The most distinctive residue of this site is a glycine. It lies in a loop just past the end of a helix and, having no side chain, can offer a partner little beyond its backbone. Around it are a glutamate on the helix, an arginine further along the loop, and a strand rich in isoleucine, so one small surface combines exposed backbone, both charges and greasy patches. The protein is an RNA-binding protein from Bacillota, and the sequence shown may be one domain of it. The binder is an antibody Fv, a VH paired with a VL.

Structures and outcomes alike were computed with a structure prediction model, not measured, and whether any of these antibodies really binds is unknown. Each mutant was compared with the parent sequence, meaning the best design so far, and replaced it only when predicted to bind better. Residues are numbered sequentially along each chain, not by an antibody scheme.

Target: MRLVLIGQKRATASSLLRYEIEGERIPQVGDLSIVTDWEGVPRCVIETTEITIIPFSDITYDICKREGEDDTLESWVEGHAHFFKEDGKQLGYEFSDDMLVVFEDFEVVYQV

Starting antibody: VH: QVQLQQSGTELKKPGASVKISCKATGYDFEIHFMEWIKQRPGHGLEWIGEIHPKSRNTNYNENFKGKATFTANTSSNTVYMQLSSLTSEDSAVYYCARQDYYEMQSYWGQGTLVTVSA VL: DIVMTQSQKFMSTSVGDRVSVTCKASQNIQFLLAWYQEKPGQSPKTLIYSATKRASGVPDRFTGSASGTDFTLTITNVQSEDLAEYFCQQLFQYPFTFGGGTKLEIK

Here is the predicted structure of the unmutated complex.
Amino acid sequence: MRLVLIGQKRATASSLLRYEIEGERIPQVGDLSIVTDWEGVPRCVIETTEITIIPFSDITYDICKREGEDDTLESWVEGHAHFFKEDGKQLGYEFSDDMLVVFEDFEVVYQV
Amino acid sequence: QVQLQQSGTELKKPGASVKISCKATGYDFEIHFMEWIKQRPGHGLEWIGEIHPKSRNTNYNENFKGKATFTANTSSNTVYMQLSSLTSEDSAVYYCARQDYYEMQSYWGQGTLVTVSA
Amino acid sequence: DIVMTQSQKFMSTSVGDRVSVTCKASQNIQFLLAWYQEKPGQSPKTLIYSATKRASGVPDRFTGSASGTDFTLTITNVQSEDLAEYFCQQLFQYPFTFGGGTKLEIK
């Protein structure tokens, strides 16, 4: 959340399978979302500007750098492989290199 | 083995409604969206929308809002589509199909013919 | 809505030939495209998902490829049982639209 407010984090990544298992609509360009702090207090509104859905193995640094959390592709891959493996245990899917990842690019459109 | 079994042919008069069933076997019914597709000669295939059986969440093609309504019965692994206020434009074959975002693979029912005639 | 265009409505080929069915998207759909086969008297069957991946039980003579917004289903060593209509569908953005279909005849 802090990285979003300073403009460093401009994308987020999630598994496509999470949307299917939870029965949620895939994000669409133009969607507005309220970003809260860990206490649930609204801090900003973001607007989805681009959606990219690609296999985990096809992610390039040009894509993942927009998340603003990693300096290298290797760091991103290691961290997100771990994250998706844990997420898969919790939700009941298995991580694989060819699983689809949803990258959601966004802009802060209002800040409290 | 995934199988989708749809209810049989329907003959209806204009202004009536119809409810088509699609019974699923061979996979985890509750966590996959079920798609509905219309096929009319000369008009190709149209995506009507989808329902998630566990959450009951639905997504409709705007062109079918008010026309189509989806429901699901998780105890019988069955989804339903109701078409209201039938006209001759609703005469078509209707398919259910399972979505699988993990492999993006769809399985299709055998189709249900609906004929609307005075 | 994303428009999916299959410019050829009909194609004719011979057993043993190579044929390519094309599908063009009106905007970027990444690779979220499926190819379906509808044989006479049967419901559609998925051949290709994610633009290039073969569905289970589909012979390796069916291949999918993508270049930008242009998608191709290639059938090598065409068999008589390949007589069907072939449809593409994009699965990227609601509503999930279909191409108009291509009927393949085997001489």

In the starting model, VH covered the helix end and the loop. N57 and H52 hydrogen-bonded to the target backbone at G23 and E20, F33 lay on G23, and Y101 rested against L16, E20 and I26. VL covered the strand, with Q30, F31, L32 and F92 along I51 to I54, while Y94 reached R25 and Q28 and K53 paired with D98.

The first mutant carried the swap L32D in CDR-L1 of VL. The parent's L32 rested on the target's I53, one greasy side chain against another. Variant L32D was annotated as strongly affinity-lowering, by prediction, and the parent sequence stood. The model found no reliable placement for D32. A likely reason is that a charged carboxylate is poorly suited to an isoleucine surface.

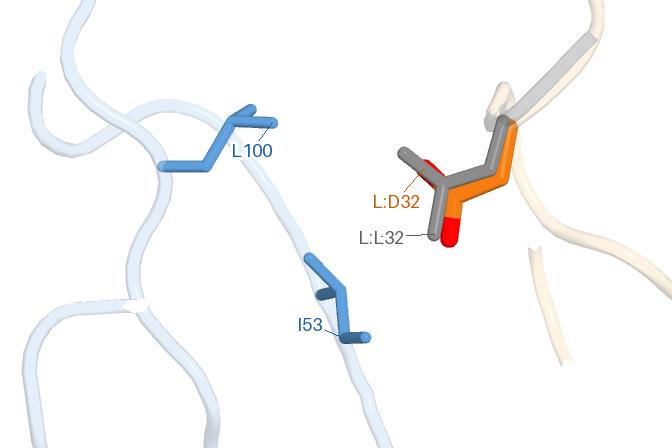
VL L32D beside target residues I53 and L100, laid onto the earlier design's pose, with the old side chain gray, the new one orange and the target blue. Here and below, any dashes link polar atoms that lie close in one sampled model; a bond that most other predictions lack is treated as absent in the text.

Next came F92L in CDR-L3 of VL. F92 had lain against I51 and I53 of the target strand. With L92 in place, the binder plausibly bound the target better, according to the prediction, and the swap was carried forward. L92 kept I53 but let go of I51, while the side chain of VL Y94 gained a hydrogen bond to the backbone of I26. Leucine is smaller than phenylalanine yet still hydrophobic, which may be why the strand contact survived in part.

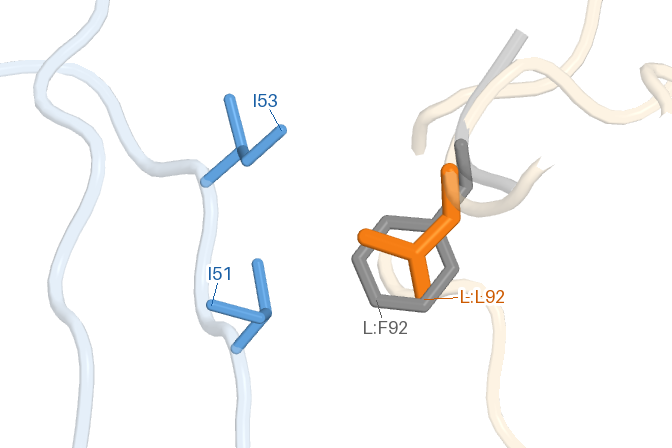
VL F92L beside target residues I51 and I53.

In CDR-H2 of VH, N57F replaced the asparagine whose side chain hydrogen-bonded to the backbone of G23. Taken on its own, N57F appeared to disfavor binding, with a large predicted loss, and was dropped. F57 had no trustworthy position in the model. Phenylalanine is bulkier and cannot form a side-chain hydrogen bond, so the link to G23 was probably forfeited.

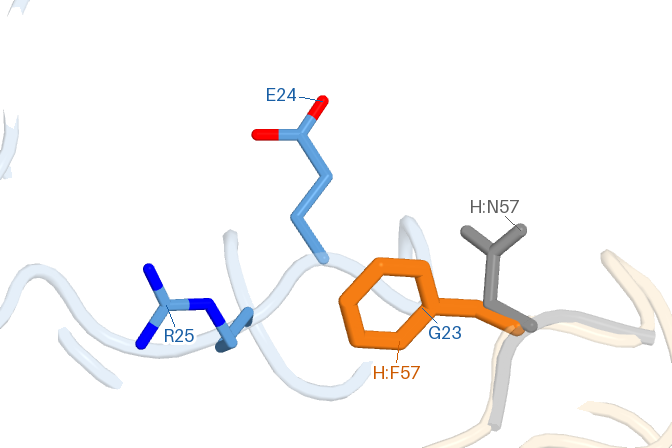
VH N57F beside target residues G23, E24 and R25, laid onto the earlier design's pose.

The swap Q30I fell in CDR-L1 of VL. Q30 had hydrogen-bonded through its side chain to the backbone of I51 and I53 and had packed against T52. Binding was examined for the Q30I mutant, and the predicted result was a large loss relative to the parent sequence, which was retained. I30 could not be placed with confidence. Isoleucine has no polar side-chain group to replace those hydrogen bonds, a plausible cause of the drop.

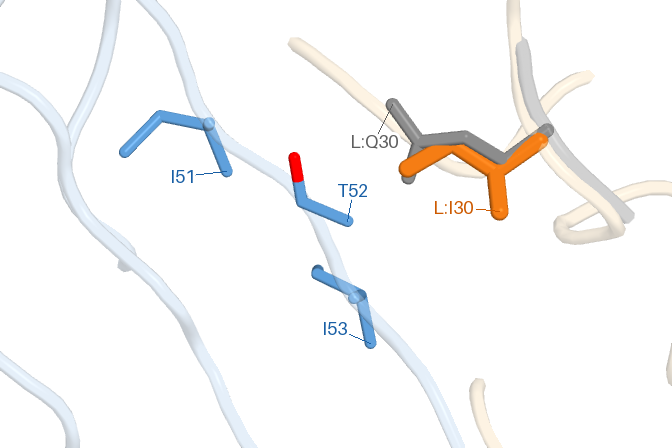
VL Q30I beside target residues I51, T52 and I53, laid onto the earlier design's pose.

N57S returned to the VH asparagine bonded to the backbone of G23, this time with a small polar side chain. The mutant was annotated as affinity-lowering, again by a wide predicted margin, and N57 was kept. The model gave no dependable pose for S57. Serine can hydrogen-bond but is shorter than asparagine, so it may not have spanned the gap to G23.

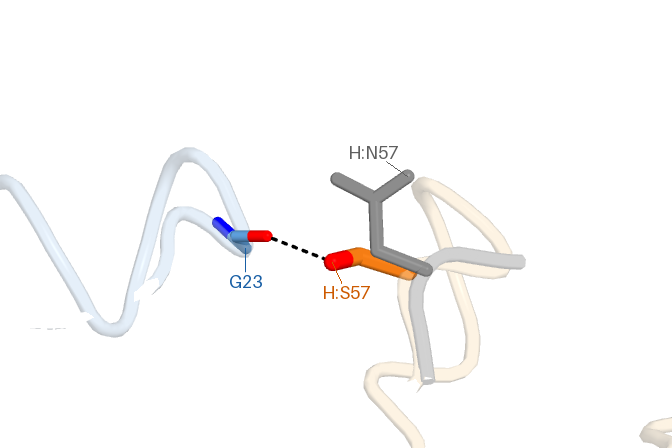
VH N57S beside target residue G23.

N59P also lay in CDR-H2 of VH, where N59 packed against the target's R25. With P59 in place, the binder plausibly bound the target worse, a plain predicted loss, and the parent sequence was unchanged. P59 made no lasting contact. VH S55 gained a hydrogen bond to the backbone of G23, but VL Y94 lost its bond to the backbone of I26 and its packing on I26 and Q28. Proline lacks asparagine's polar amide, which may have made it a poorer neighbor for R25.

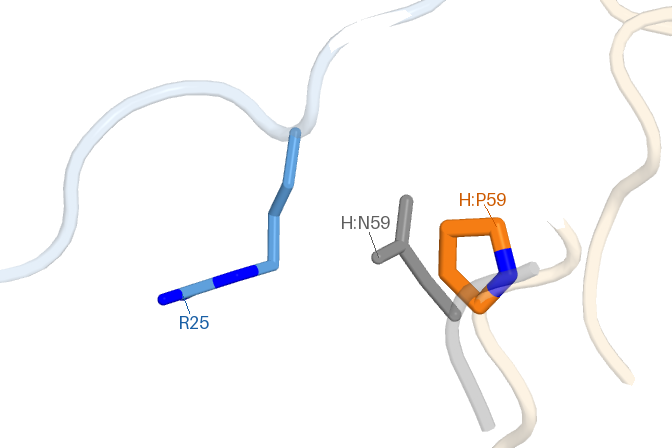
VH N59P beside target residue R25.

Q30S tested a shorter polar side chain at the CDR-L1 position of VL where Q30 bonded to the backbone of I51 and I53 and touched T52. Taken on its own, Q30S appeared to be binding-neutral in the prediction, and the parent sequence stayed in place. S30 kept a hydrogen bond to the backbone of I53. VL F31 lost P55 and L100, while VH Y101 gained Y19. The surviving polar link may explain why serine was tolerated.

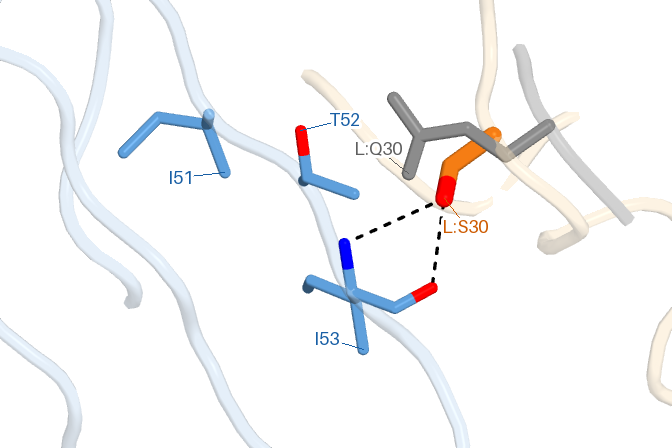
VL Q30S beside target residues I51, T52 and I53.

The mutant N57M/L32F/L92Y changed three positions: VH N57, bonded to the backbone of G23, and VL L32 and L92, both resting on I53. Binding was examined for the trio, and the predicted result was a large loss against the parent sequence, so none of the swaps was kept. None of the new side chains settled into a reliable pose. Methionine cannot replace the asparagine's hydrogen bond, which probably contributed, but the shares of the three swaps cannot be separated.

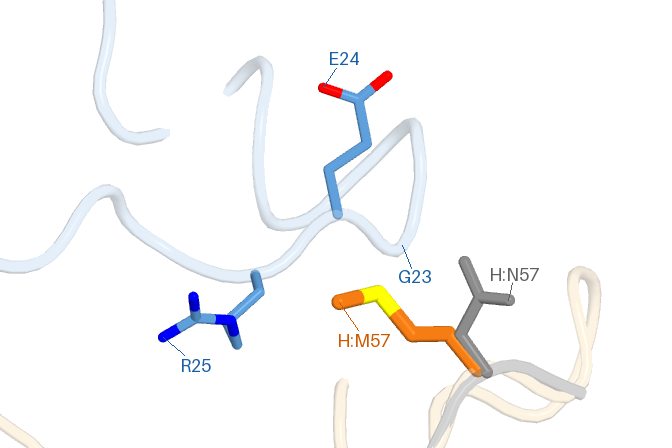
VH N57M beside target residues G23, E24 and R25, laid onto the earlier design's pose.

I31V/Y101F/Y94E joined swaps in CDR-H1, CDR-H3 and CDR-L3. VH I31 packed on I21. VH Y101 covered L16, E20 and I26 and hydrogen-bonded to E20 through its backbone. VL Y94 touched R25, I26 and Q28 and bonded to the backbone of I26 with its side chain and to Q28 with its backbone. The mutant was annotated as affinity-preserving, a predicted tie, and the parent sequence remained. V31 held I21, F101 kept only L16, and E94 merely grazed R25. VH H32 also lost E20, and VL L92 lost I53. The contacts do not explain how parity survived such losses.

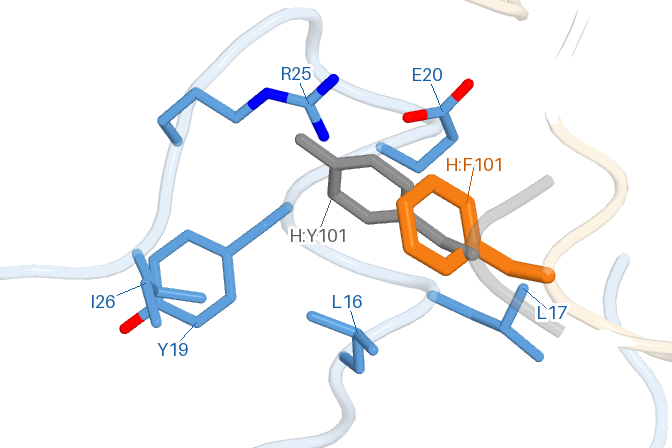
VH Y101F beside target residues L16, L17, Y19, E20, R25 and I26.

F33A cut back an aromatic side chain in CDR-H1 of VH that had packed on E20 and G23. With A33 in place, the binder plausibly bound the target much worse, as predicted, and F33 was kept. A33 had no confident position. Alanine is far smaller than phenylalanine, so much of the surface covering G23 was probably lost.

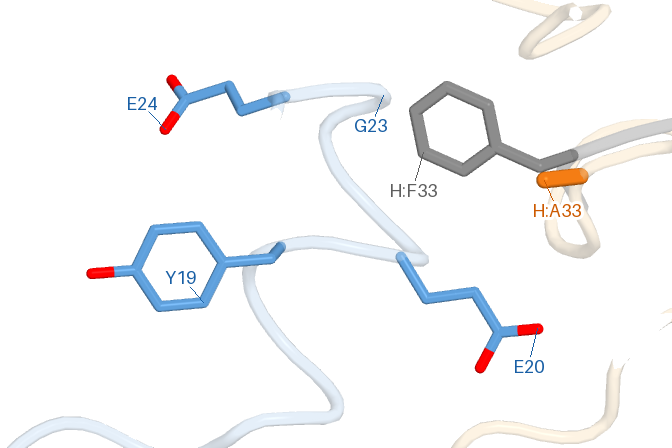
VH F33A beside target residues Y19, E20, G23 and E24.

Q30T placed threonine at the CDR-L1 position of VL where Q30 bonded to the backbone of I51 and I53 and packed on T52. Taken on its own, Q30T appeared to disfavor binding, a plain predicted loss, and was not adopted. T30 still packed on T52 but made neither hydrogen bond, and VH I31 came away from I21. Threonine is shorter than glutamine, and the missing polar links are a reasonable explanation.

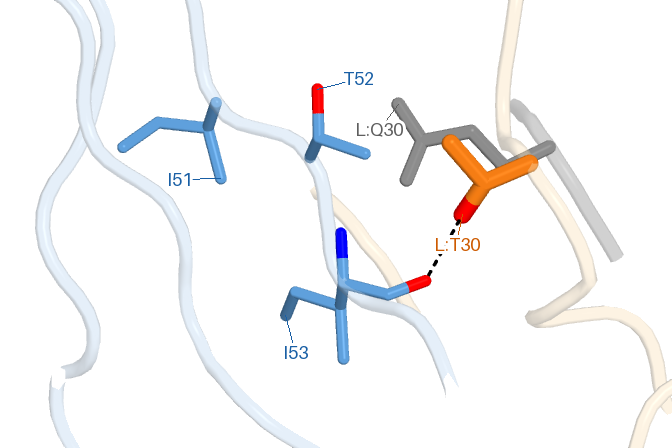
VL Q30T beside target residues I51, T52 and I53.

F33R/M104R/L32T altered VH F33, which packed on E20 and G23, VH M104, which lay on L16 from CDR-H3, and VL L32, which rested on I53. Binding was examined for the triple mutant, and the predicted result was a plain loss relative to the parent sequence, which was kept. R33 formed a salt bridge with E20 and bonded to the backbone of E24, R104 paired with D98, and T32 stayed on I53. Against this, VL Q30 lost its bond to the backbone of I53, and VL F31 lost P55 and L100. Opposite charges account for the new pairs, but evidently did not offset whatever was lost, and no single swap can be blamed.

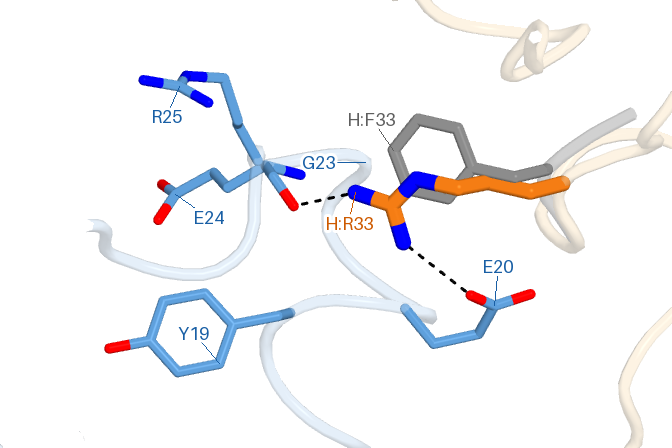
VH F33R beside target residues Y19, E20, G23, E24 and R25.

F33L/M104Y/L32Y revisited the same three positions: VH F33 on E20 and G23, VH M104 on L16, and VL L32 on I53. The mutant was annotated as strongly affinity-lowering, by prediction, and the parent sequence stood. None of the three replacements had a dependable pose. Leucine is smaller than phenylalanine and not aromatic, which may have weakened the cover over G23, though the combined swaps hide each one's share.

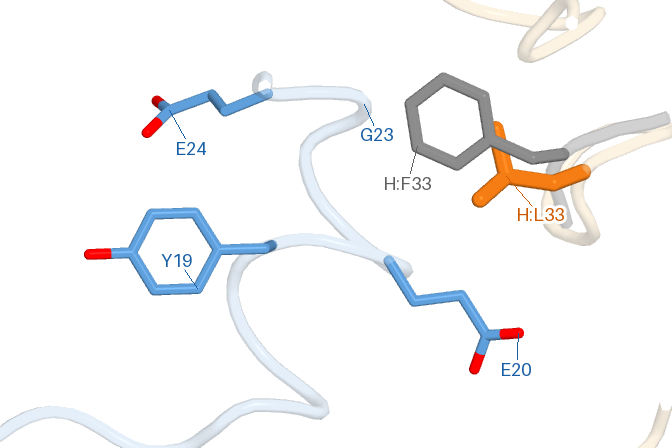
VH F33L beside target residues Y19, E20, G23 and E24, laid onto the earlier design's pose.

Y102R lay in CDR-H3 of VH, where the parent's Y102 packed on L17. With R102 in place, the binder plausibly bound the target better, by prediction, and the swap was carried forward. R102 still covered L17, and its side chain also hydrogen-bonded to the backbone of E94 and to S96. Arginine is long and rich in hydrogen-bonding groups, which probably let it serve both the greasy and the polar neighbors.

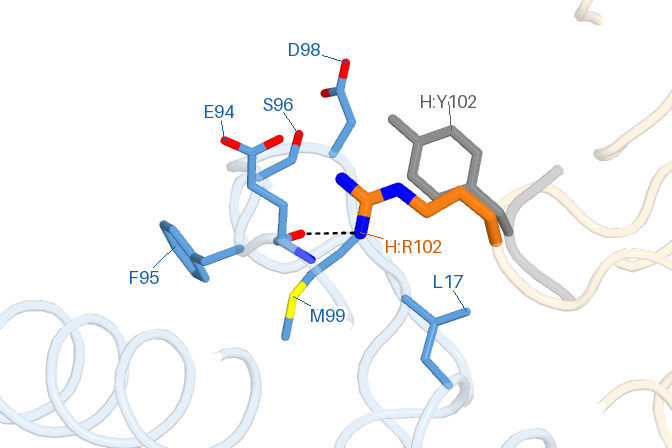
VH Y102R beside target residues L17, E94, F95, S96, D98 and M99.

N57T put threonine at the CDR-H2 position of VH whose asparagine bonded to the backbone of G23. Taken on its own, N57T appeared to disfavor binding, with a large predicted loss, and N57 was retained. T57 found no confident placement. Like serine, threonine is polar but shorter than asparagine, so the reach to G23 was probably again at fault.

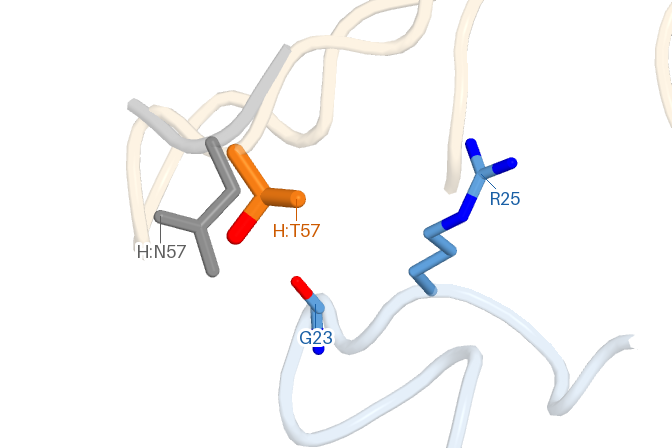
VH N57T beside target residues G23 and R25, laid onto the earlier design's pose.

Q99I/S106L/F31N combined two swaps in CDR-H3 of VH with one in CDR-L1 of VL. Q99 only brushed E20, S106 had no stable contact, and F31 packed on I53, I54, P55 and L100. Binding was examined for the triple mutant, and the predicted result was a large gain over the parent sequence, so all three swaps were carried forward. I99 still only brushed E20, and neither L106 nor N31 held the target. VL Q30 gained I54, while VH H32 lost its hydrogen bond to E20 and VH F33 lost its packing there. The contacts do not account for the gain, nor do they show which swap mattered.

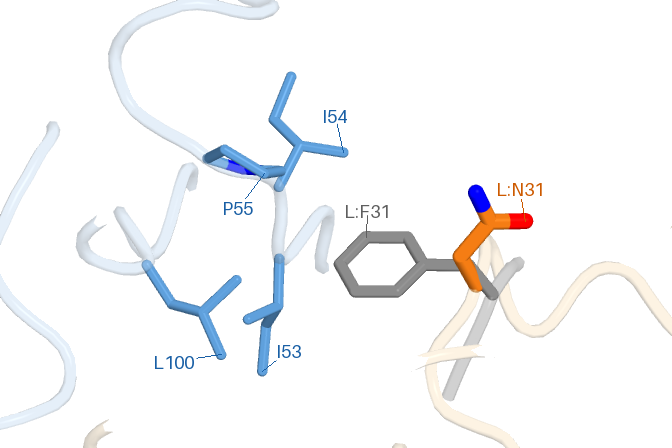
VL F31N beside target residues I53, I54, P55 and L100.

Y101G stripped the side chain from a CDR-H3 residue of VH that packed on L16, Y19, E20 and I26 and hydrogen-bonded to E20 through its backbone. The mutant was annotated as strongly affinity-lowering, by prediction, and Y101 was kept. G101 preserved the backbone bond, and VH H32 gained a hydrogen bond to E20, but all the packing by Y101 was gone. Losing that broad aromatic surface is the likely reason.

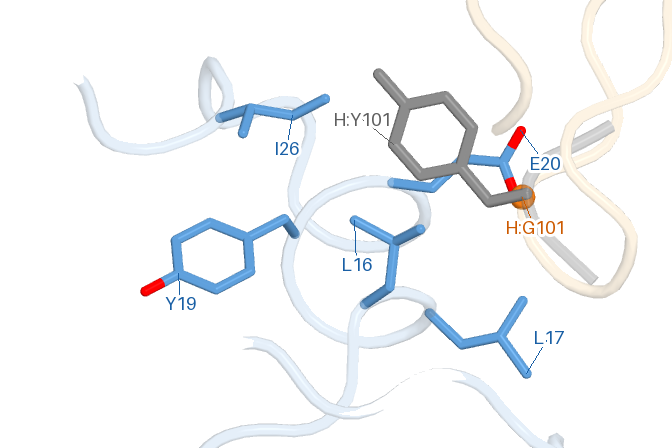
VH Y101G beside target residues L16, L17, Y19, E20 and I26.

F33Y/Y101D/Y94V changed VH F33, which lay on G23, VH Y101, with its packing on L16, Y19, E20 and I26 and its backbone bond to E20, and VL Y94, which touched R25, I26 and Q28 and bonded to the backbone of I26 and, through its own backbone, to Q28. With the three swaps in place, the binder plausibly bound the target much worse, as predicted, and the parent sequence was retained. Y33 bonded to the backbone of G23, and VH E35 and E50 formed salt bridges with R25. D101, however, kept only L17 and E20, and V94 hardly met R25 or Q28. Placing an acid beside the acidic E20 probably hurt, although the trio cannot be untangled.

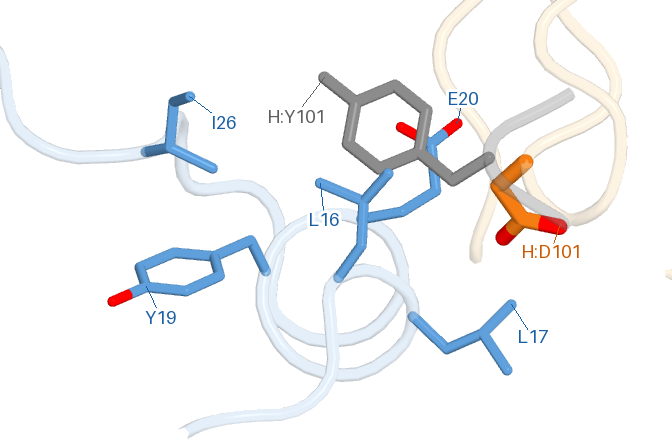
VH Y101D beside target residues L16, L17, Y19, E20 and I26.

The last parent sequence was therefore the overall best. It carried Q99I, Y102R and S106L in VH and F31N and F92L in VL, and was predicted to bind far better than the starting antibody, through an interface modelled with confidence.

Final antibody: VH: QVQLQQSGTELKKPGASVKISCKATGYDFEIHFMEWIKQRPGHGLEWIGEIHPKSRNTNYNENFKGKATFTANTSSNTVYMQLSSLTSEDSAVYYCARIDYREMQLYWGQGTLVTVSA VL: DIVMTQSQKFMSTSVGDRVSVTCKASQNIQNLLAWYQEKPGQSPKTLIYSATKRASGVPDRFTGSASGTDFTLTITNVQSEDLAEYFCQQLLQYPFTFGGGTKLEIK

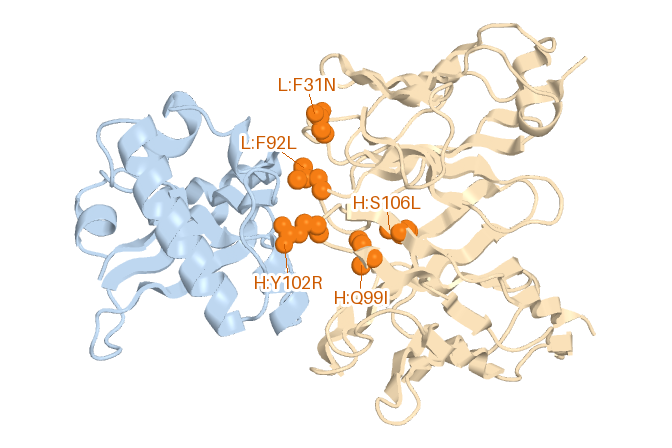
The whole final complex, with the target pale blue, the binder pale orange, and the side chains that differ from the start shown as orange spheres.

Taken together, the predictions favor a binder that meets G23 with a side chain of the right length and polarity. VH N57 was the least replaceable position: serine, threonine and phenylalanine each brought a large predicted loss alone, as did methionine in company. Beside it, VH F33 should stay large and aromatic. Alanine failed there on its own, while leucine, arginine and tyrosine failed only within combinations.

Against L16, Y19, E20 and I26, VH position 101 wants an aromatic side chain. Glycine was costly alone, and phenylalanine was tolerated within a trio. An acid near E20 is best avoided, though aspartate was tried only alongside other swaps. At VH 102, arginine suits a spot where L17 lies close to S96 and the backbone of E94. VH N59 is better left beside R25 than exchanged for proline.

Along the isoleucine strand, VL position 30 needs a polar side chain that can bond to the backbone. Glutamine and serine were predicted equal, threonine was worse, and isoleucine much worse. VL 32 should stay hydrophobic and free of charge, and leucine is the safest choice, since bulkier aromatics there were tried only in losing combinations. Leucine also served better than phenylalanine at VL 92. Two questions remain open: what VL Y94 contributes, since it was changed only in company, and which of Q99I, S106L and F31N lay behind the large predicted gain. New salt bridges are no substitute for these contacts, because the mutants that gained them were still predicted to bind worse.